Nanobody variants against a bacterial DUF2147 domain-containing protein

Target, the DUF2147 domain-containing protein: MKNLILSLTILLSSLVVSANETNPKIYGYWLNNDSEILLIQTNNTFSRRYQSEVLAKGELIIGDNNISVLRTDTGEEYKLEYFLGEKTLVVKKPNSDEAWLFTKVGD

Starting nanobody binder, numbered sequentially rather than by an antibody scheme: EVQLVESGGGLVQPGGSLTLSCAASGFSISDYRLAWYRQAPGKKRELVAFIKDPGNATYMDSVKGRFTISRDNAKNSVYLQMNSLRAEDTAVYYCAAVSLSELRVSWGQGTLVTVSS

Backbone model:
């Protein structure tokens, strides 16, 4: 019982630290060329919307140069590469020339 | 009842300038973030400029230093000053109002800019 409680405490601390430390500029509202709004929240959930209609939603594991995605709307899992600038976010599929460019429009 | 109406488009020579205007009605732009998009023939639409507040604007790389977005909340209007125009700037330009509370974008009908000799 004591070892399980200690492990849970460590996991909770790691989750909070991971959510707030790795790339805090990634959190917020992002706008792309197709007028879709991507919201990435500090609990590592996301939604992407077009005219309020949900196109995608799910959970992220945000690494240094990649993002693991779990689509909670479809159950699909995949990994993306990303680059984060001051007001830009570029994401792409591995081994693909296709990339999504986002501009930061709110915190 | 949200309306955005663009004006100021037209034919201009390379190196020339145009000012696009966008008048909003049915809402106050003071609560919105504002943008200009463009769509060239046969190409995907792209975000050209975005403004939160005066002095807080973002531009696509190819227009930085040539284009300036501004807003006048008292006149309920947003502007795009376009200088040093090039042929690749030829497009239909759209004004957009971005609502973060509703997670949606409202559009104007567009104004055509043609840069040709």
């Amino acid at each position: 019982m004591k070892n399980l409680i200690l492990s849970l405490t460590i996991l909770l601390s790691s989750l909070v630290v991971s959510a707030n430390e790795t790339n805090p500029k990634i959190y917020g509202y992002w706008l792309n060329n197709d007028s879709e709004i991507l919201l990435i929240q500090t609990n590592n959930t996301f939604s992407r919307r077009y005219q309020s209609e949900v196109l995608a939603k799910g959970e992220l594991i945000i690494g240094d140069n990649n993002i693991s995605v779990l689509r909670t709307d479809t159950g699909e899992e995949y990994k993306l590469e990303y680059f984060l600038g001051e007001k830009t976010l570029v994401v792409k599929k591995p081994n693909s020339d296709e990339a999504w460019l986002f501009t930061k429009v709110g915190d | 009842e949200v309306q955005l109406v663009e004006s100021g488009g037209g034919l201009v020579q390379p190196g020339g300038s145009l000012t696009l205007s966008c008048a909003a009605s049915g809402f106050s732009i003071s609560d919105y973030r504002l943008a200009w998009y463009r769509q060239a023939p046969g190409k995907k639409r792209e975000l050209v400029a975005f403004i939160k507040d005066p002095g807080n604007a973002t531009y696509m790389d190819s227009v930085k230093g040539r284009f300036t977005i501004s807003r006048d909340n008292a006149k309920n209007s947003v502007y795009l000053q376009m200088n040093s125009l090039r042929a690749e700037d030829t497009a239909v330009y759209y004004c957009a109002a971005v609502s973060l509370s509703e997670l949606r974008v409202s559009w104007g009908q567009g104004t055509l800019v043609t840069v040709s000799s």

All structures and outcomes here are computed rather than measured, and real binding may differ.

1. Problem: Would you expect Phe50Asp + Thr58His + Val98Phe to help the binder engage the target? Solution: No, it is predicted to hinder engagement greatly. In the starting binder, CDR2 residues Phe50 and Thr58 rest against target Val105 and Thr103 respectively, while Val98 in CDR3 grazes target Leu31 and Ile37. The variant cannot be placed reliably. A charge beside the target's valine may be costly, but the edits are not separated. The start remains the current lead.

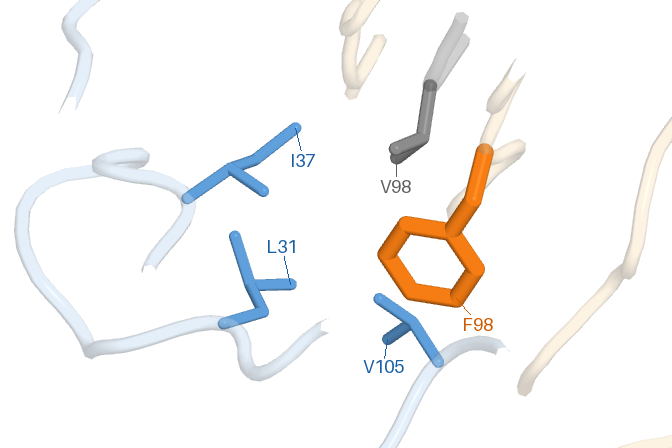
Val98Phe is shown near target Leu31, Ile37 and Val105, with the old side chain gray, the new one orange and target residues blue. Here and below, any dashes link polar atoms that lie close in one sampled model; the discussion ignores those that don't recur across predictions.

2. Problem: Is binding gained or reduced with Leu103Ala + Arg104Ser + Val105Tyr? Solution: Predicted binding is sharply reduced. In the lead's CDR3, Leu103 nestles against target Tyr29, Ile37 and Arg49, Arg104 lies along target Gln51, and Val105 meets target Ser35. No dependable arrangement emerges for the variant. Alanine is probably too short to fill the leucine's place, though the other edits may contribute.

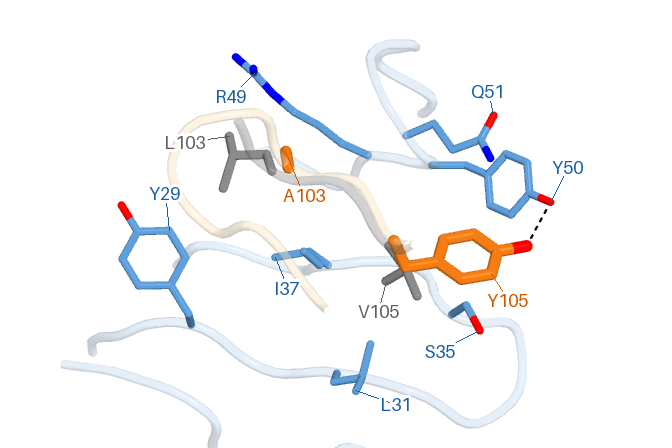
Val105Tyr and Leu103Ala appear with target Tyr29, Ser35, Ile37, Arg49 and Gln51.

3. Problem: How does binding shift, if at all, with Thr58Leu + Leu103Gln + Arg104Tyr? Solution: It is predicted to shift far downward. The binder's position becomes uncertain, leaving no new contacts to interpret. Polar glutamine plausibly suits target Tyr29 and Ile37 less well than leucine does, but the edits facing target Thr103 and Gln51 could also matter.

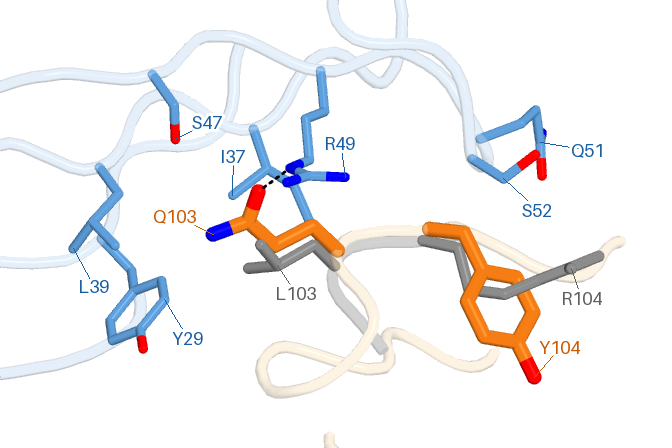
Leu103Gln and Arg104Tyr are drawn with target Tyr29, Ile37, Arg49 and Gln51.

4. Problem: How would you rate Leu100Tyr as a change to binding? Solution: Very harmful, by prediction. Leu100 in the binder's CDR3 touches both Tyr29 and Val105 of the target, and this edit alone leaves the complex without a trustworthy geometry. The site seems to suit a branched aliphatic side chain better than a longer, rigid ring with a polar tip.

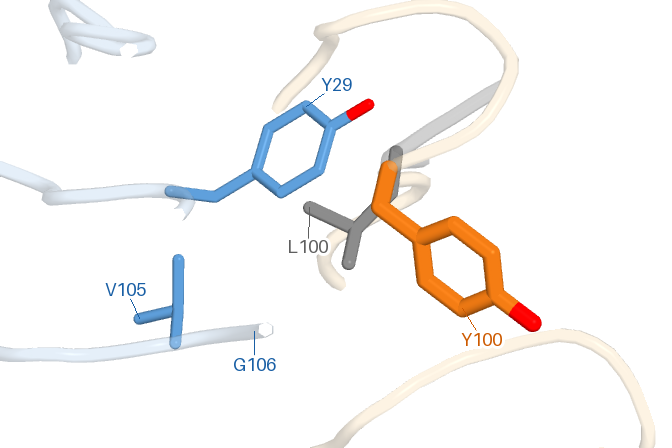
Leu100Tyr is shown beside target Tyr29, Val105 and Gly106.

5. Problem: Should Phe50Trp + Leu103Ala + Val105Thr help the binder engage? Solution: No, computed engagement is much poorer, with no reliable placement. The edits enlarge the ring against target Val105, shorten the side chain reaching target Tyr29 and Ile37, and add a hydroxyl near target Ser35. Leu103Ala also features in step 2, which makes it a suspect without isolating it.

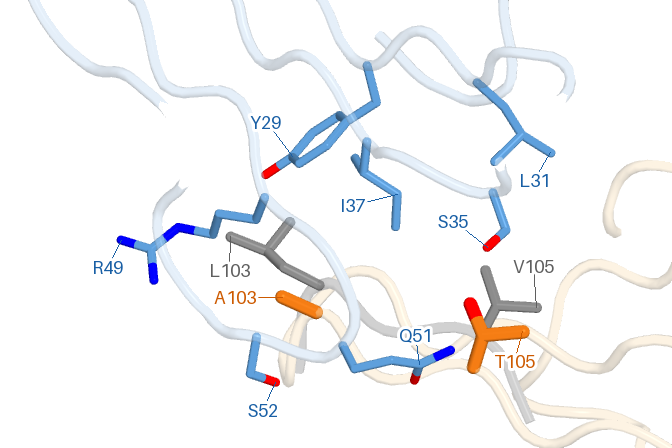
Leu103Ala and Val105Thr are overlaid on the lead's pose, near target Tyr29, Ser35, Ile37 and Arg49.

6. Problem: Does Asp31Gly + Asn56Asp + Ala57Thr raise or lower binding? Solution: It lowers predicted binding greatly. Binder Asn56 in CDR2 hydrogen-bonds to target Lys87, whereas Asp31 in CDR1 and Ala57 in CDR2 make no lasting contact. The variant's placement is unresolved. Since aspartate could in principle pair with the lysine, the contacts do not explain this result.

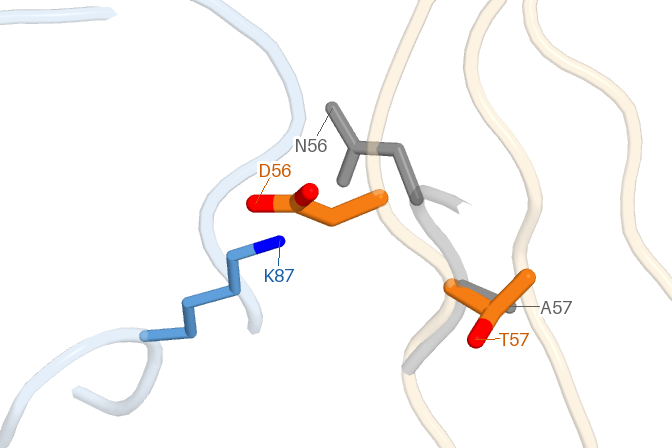
Asn56Asp and Ala57Thr are superimposed on the lead's pose, with target Lys87.

7. Problem: Which way, if either, does Phe50Pro move binding? Solution: Steeply downward, in the prediction. The binder gives up the aromatic ring that covers target Val105, and no convincing complex forms. Proline offers less nonpolar surface and lacks a backbone NH, so it may both remove a contact and distort the binder's own strand.

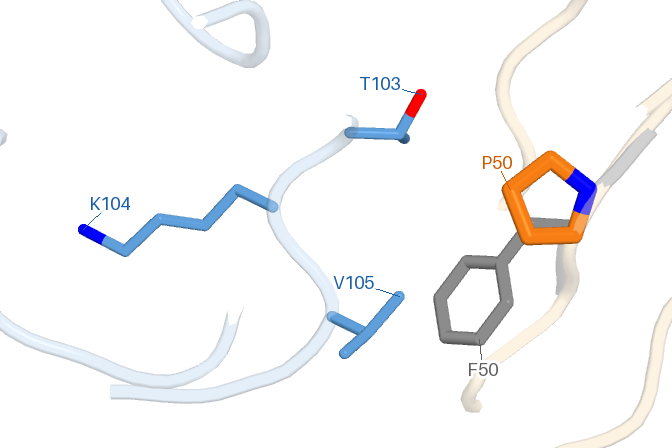
Phe50Pro is laid onto the lead's pose beside target Thr103, Lys104 and Val105.

8. Problem: What rating does Leu103Phe earn for binding? Solution: Highly beneficial, by prediction. Binder Phe103 keeps the contacts with target Tyr29, Ile37 and Arg49 and also reaches Leu39, suggesting that the ring fills this largely nonpolar patch more fully. Its backbone hydrogen bond moves from target Ser52 to Gln51. The whole binder shifts: framework Tyr37 bonds to target Thr103 instead of the Asn32 backbone, and binder Thr58 and Val98 meet target Lys87 and Val105. This variant becomes the current lead.

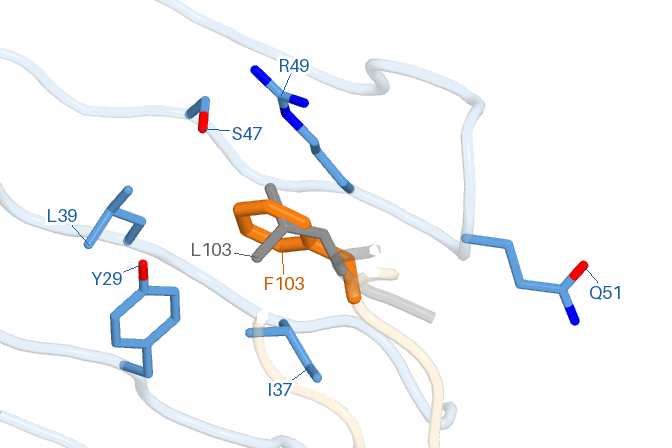
Leu103Phe is shown among target Tyr29, Ile37, Leu39, Arg49 and Gln51.

9. Problem: Would you expect Arg33Leu + Phe103Tyr + Arg104Lys to aid engagement? Solution: No, it is expected to hinder it. In CDR1, Leu33 touches target Val105 but cannot make the arginine's hydrogen bond to that backbone. Binder Tyr103 gains hydrogen bonds to target Arg49 and Ser52 but loses Leu39, and binder Lys104 lies against target Gln51 without the former hydrogen bond. The binder also shifts, so the cost cannot be assigned to one contact.

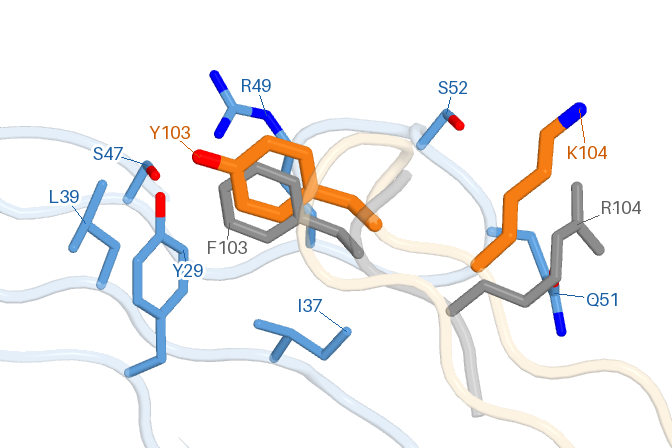
Phe103Tyr and Arg104Lys appear with target Tyr29, Leu39, Arg49, Gln51 and Ser52.

10. Problem: Is binding gained or reduced with Phe103Leu + Arg104Asn + Val105Ile? Solution: Modelled binding is greatly reduced, and the binder finds no clear position. It loses the ring that reaches target Leu39 and the arginine that bonds to target Gln51, while adding bulk beside target Leu31 and Ser35. Any of these could unsettle CDR3.

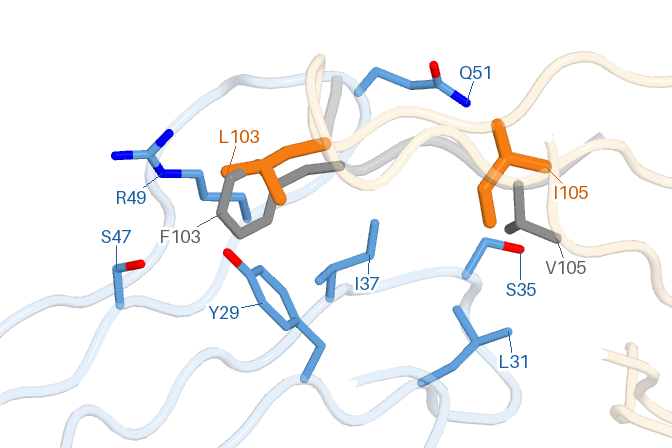
Phe103Leu and Val105Ile are drawn with target Tyr29, Leu31, Ser35 and Ile37.

11. Problem: How does binding shift, if at all, with Leu34Phe + Asn56Asp + Phe103Leu? Solution: It is predicted to shift upward. Binder Leu103 gives up target Leu39 and regains its backbone bond with target Ser52. As the binder moves, its Tyr37 returns to target Asn32 and Asn33, and its Leu47 meets target Leu31. Binder Asp56 only brushes target Lys87, and position 34 in CDR1 has no stable contact before or after. Phe34 and Asp56 are now the only differences from the start, so one or both help, perhaps through internal packing or charge attraction. This becomes the current lead.

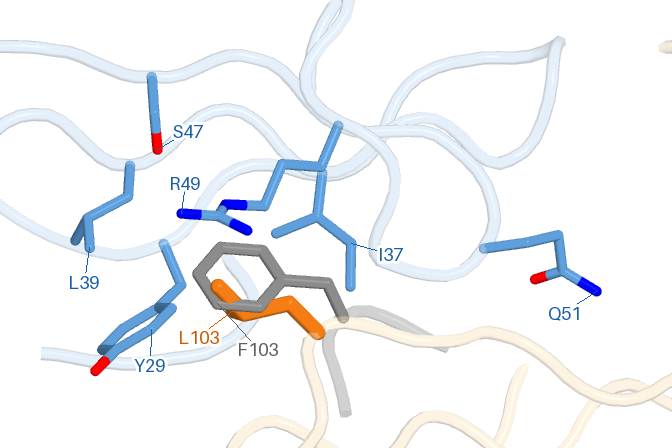
Phe103Leu is shown among target Tyr29, Ile37, Leu39 and Arg49.

12. Problem: How would you rate Phe50Tyr as a change to binding? Solution: Very harmful, according to the prediction. Binder Tyr50 still rests on target Val105 and even adds a hydrogen bond to its backbone, so the contacts alone do not account for the drop. Stripping water from the hydroxyl may cost more than the new bond repays.

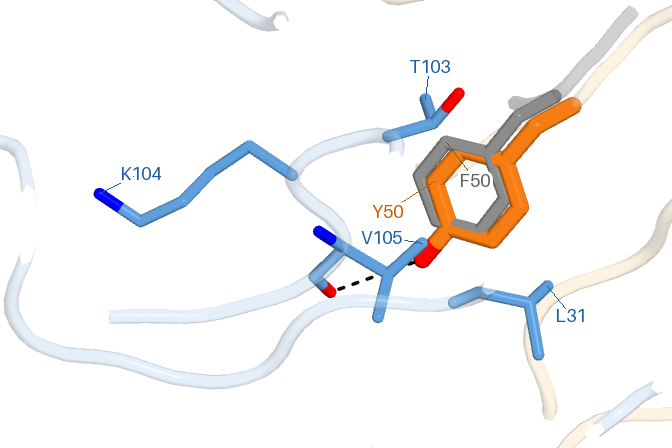
Phe50Tyr appears beside target Leu31, Thr103, Lys104 and Val105.

13. Problem: Should Ala35Met help the binder engage? Solution: No, predicted engagement is far weaker. Ala35 in CDR1 just grazes target Leu31, whereas methionine presses against target Val105 in a shifted complex. Binder Tyr37 trades target Asn32 and Asn33 for Thr103, and binder Leu47 leaves target Leu31. A similar rearrangement accompanies the gain in step 8, so crowding by methionine is a likelier cause than movement itself.

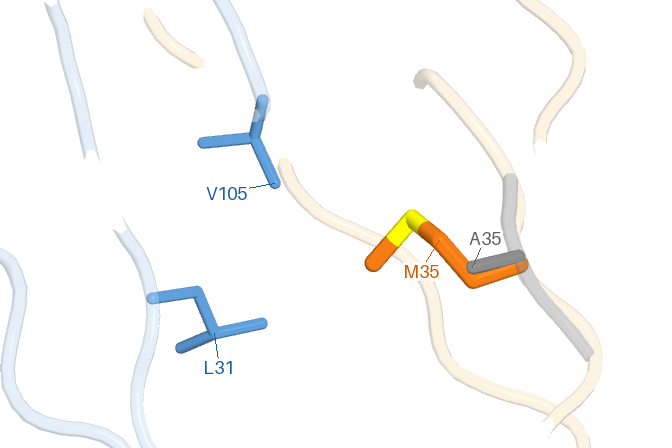
Ala35Met is shown with target Leu31 and Val105, with the earlier binder laid onto the variant's pose.

14. Problem: Does Val98Tyr + Leu100Asn + Val105Trp raise or lower binding? Solution: It lowers computed binding severely, and the arrangement is left in doubt. Two small CDR3 valines, near target Leu31, Ile37 and Ser35, become bulky aromatics, and a polar amide replaces the leucine touching target Tyr29 and Val105. Crowding and lost nonpolar contact are both plausible.

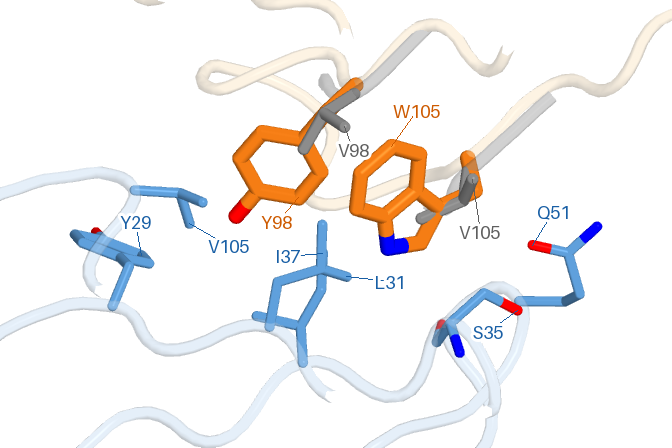
Val105Trp and Val98Tyr are overlaid on the lead's pose, near target Leu31, Ser35, Ile37 and Gln51.

15. Problem: Which way, if either, does Ala57Thr + Ser101Val + Arg104Lys move binding? Solution: Upward, in the prediction. Binder Lys104 lies along target Gln51 as the arginine does, and positions 57 in CDR2 and 101 in CDR3 make no persistent contact in either form. These contacts leave the gain unexplained, although threonine and valine might steady the local backbone. All three edits pass into the current lead.

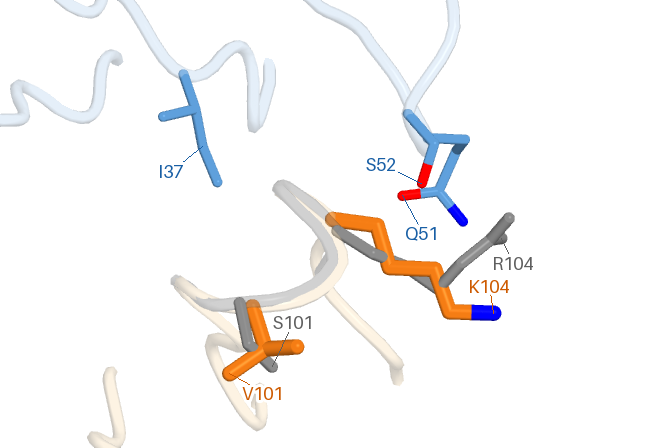
Arg104Lys and Ser101Val are drawn with target Ile37, Gln51 and Ser52.

16. Problem: What rating does Asp56Glu + Leu100Gly + Glu102Asp earn for binding? Solution: It is predicted to be very harmful. In the lead, Asp56 forms a salt bridge with target Lys87, and the Glu102 backbone bonds to target Ser52. The variant has no dependable placement. Both acidic edits keep their charge, so losing the leucine against target Tyr29 and Val105 is the likeliest cause, though it is not isolated.

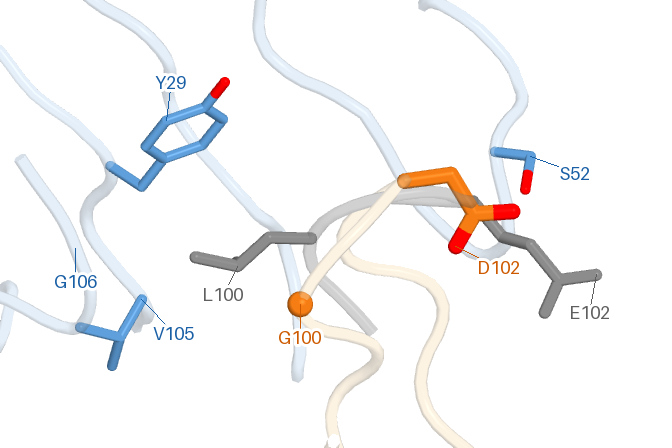
Leu100Gly and Glu102Asp are superimposed on the lead's pose, with target Tyr29, Ser52 and Val105.

17. Problem: Would you expect Phe50Met + Val98Gln + Glu102Asp to aid engagement? Solution: No, it is expected to hinder it greatly, and no credible complex emerges. A flexible chain replaces the ring on target Val105, a polar group arrives near target Leu31 and Ile37, and the acid beside target Ser52 shortens. The result fits a preference for binder Phe50, though steps 7 and 12 are cleaner evidence.

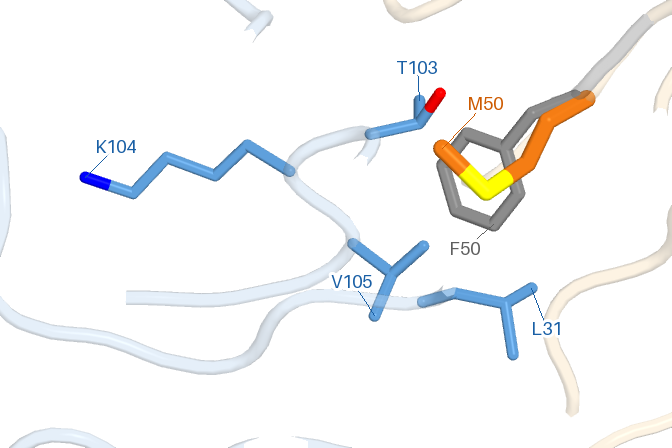
Phe50Met is laid onto the lead's pose beside target Leu31, Thr103 and Val105.

18. Problem: Is binding gained or reduced with Arg33Phe + Val98Leu + Val105Pro? Solution: Predicted binding is much reduced, with the binder's position uncertain. Phenylalanine cannot reproduce the hydrogen bond from binder Arg33 to the target's Val105 backbone. Proline may disturb the binder's backbone bond to target Gln51, and leucine may crowd target Leu31 and Ile37. The lead stays unchanged.

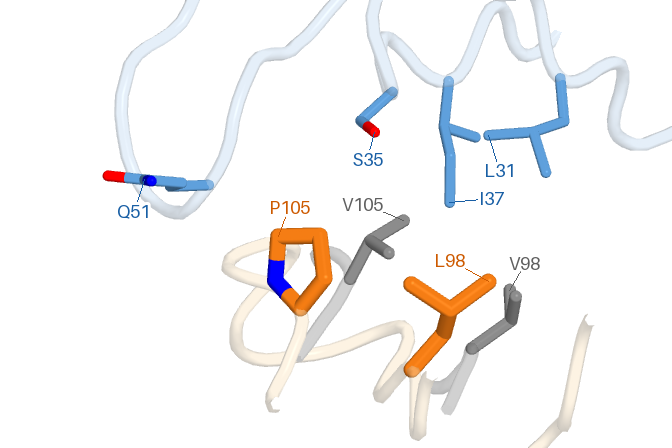
Val105Pro and Val98Leu appear with target Leu31, Ser35, Ile37 and Gln51.

The best design overall comes from step 15. It carries Leu34Phe + Asn56Asp + Ala57Thr + Ser101Val + Arg104Lys, has a confidently modelled interface, and is predicted to bind far better than the start.

Final sequence: EVQLVESGGGLVQPGGSLTLSCAASGFSISDYRFAWYRQAPGKKRELVAFIKDPGDTTYMDSVKGRFTISRDNAKNSVYLQMNSLRAEDTAVYYCAAVSLVELKVSWGQGTLVTVSS

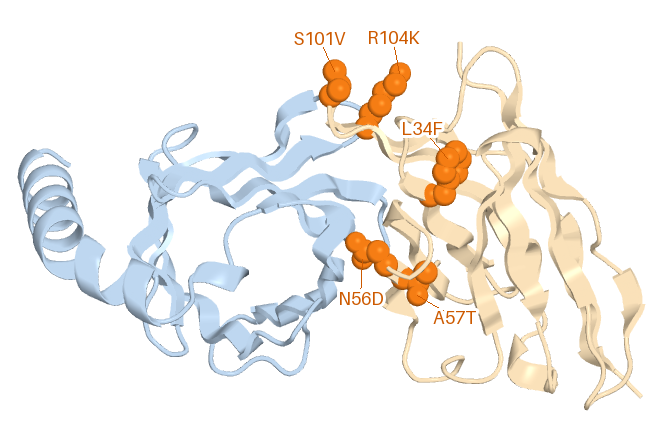
The final complex shows the target in pale blue and the binder in pale orange, with side chains that differ from the start as orange spheres.

Against this target, the predictions favor well-fitted nonpolar side chains on its strands: binder Phe50 on target Val105, Leu100 on target Tyr29 and Val105, and leucine or phenylalanine at binder position 103 against target Tyr29 and Arg49. Phenylalanine wins the only direct comparison there, but is untested alongside the final edits.

Around that core, they favor polar links from binder Arg33, Tyr37 and Arg45 to the target backbone, from binder Asp56 to target Lys87, and from the CDR3 backbone to target Gln51 and Ser52. Binder Leu47, Thr58 and Lys104 rest on target Leu31, Thr103 and Gln51 respectively, while binder Val105 and Trp107 cover target Ser35.

The predictions argue against proline or tyrosine at binder position 50, tyrosine at 100 and methionine in place of the small Ala35. Less certainly, because those edits come in groups, they disfavor small or polar residues at binder position 103 and replacements for binder Arg33, Val98 or Val105.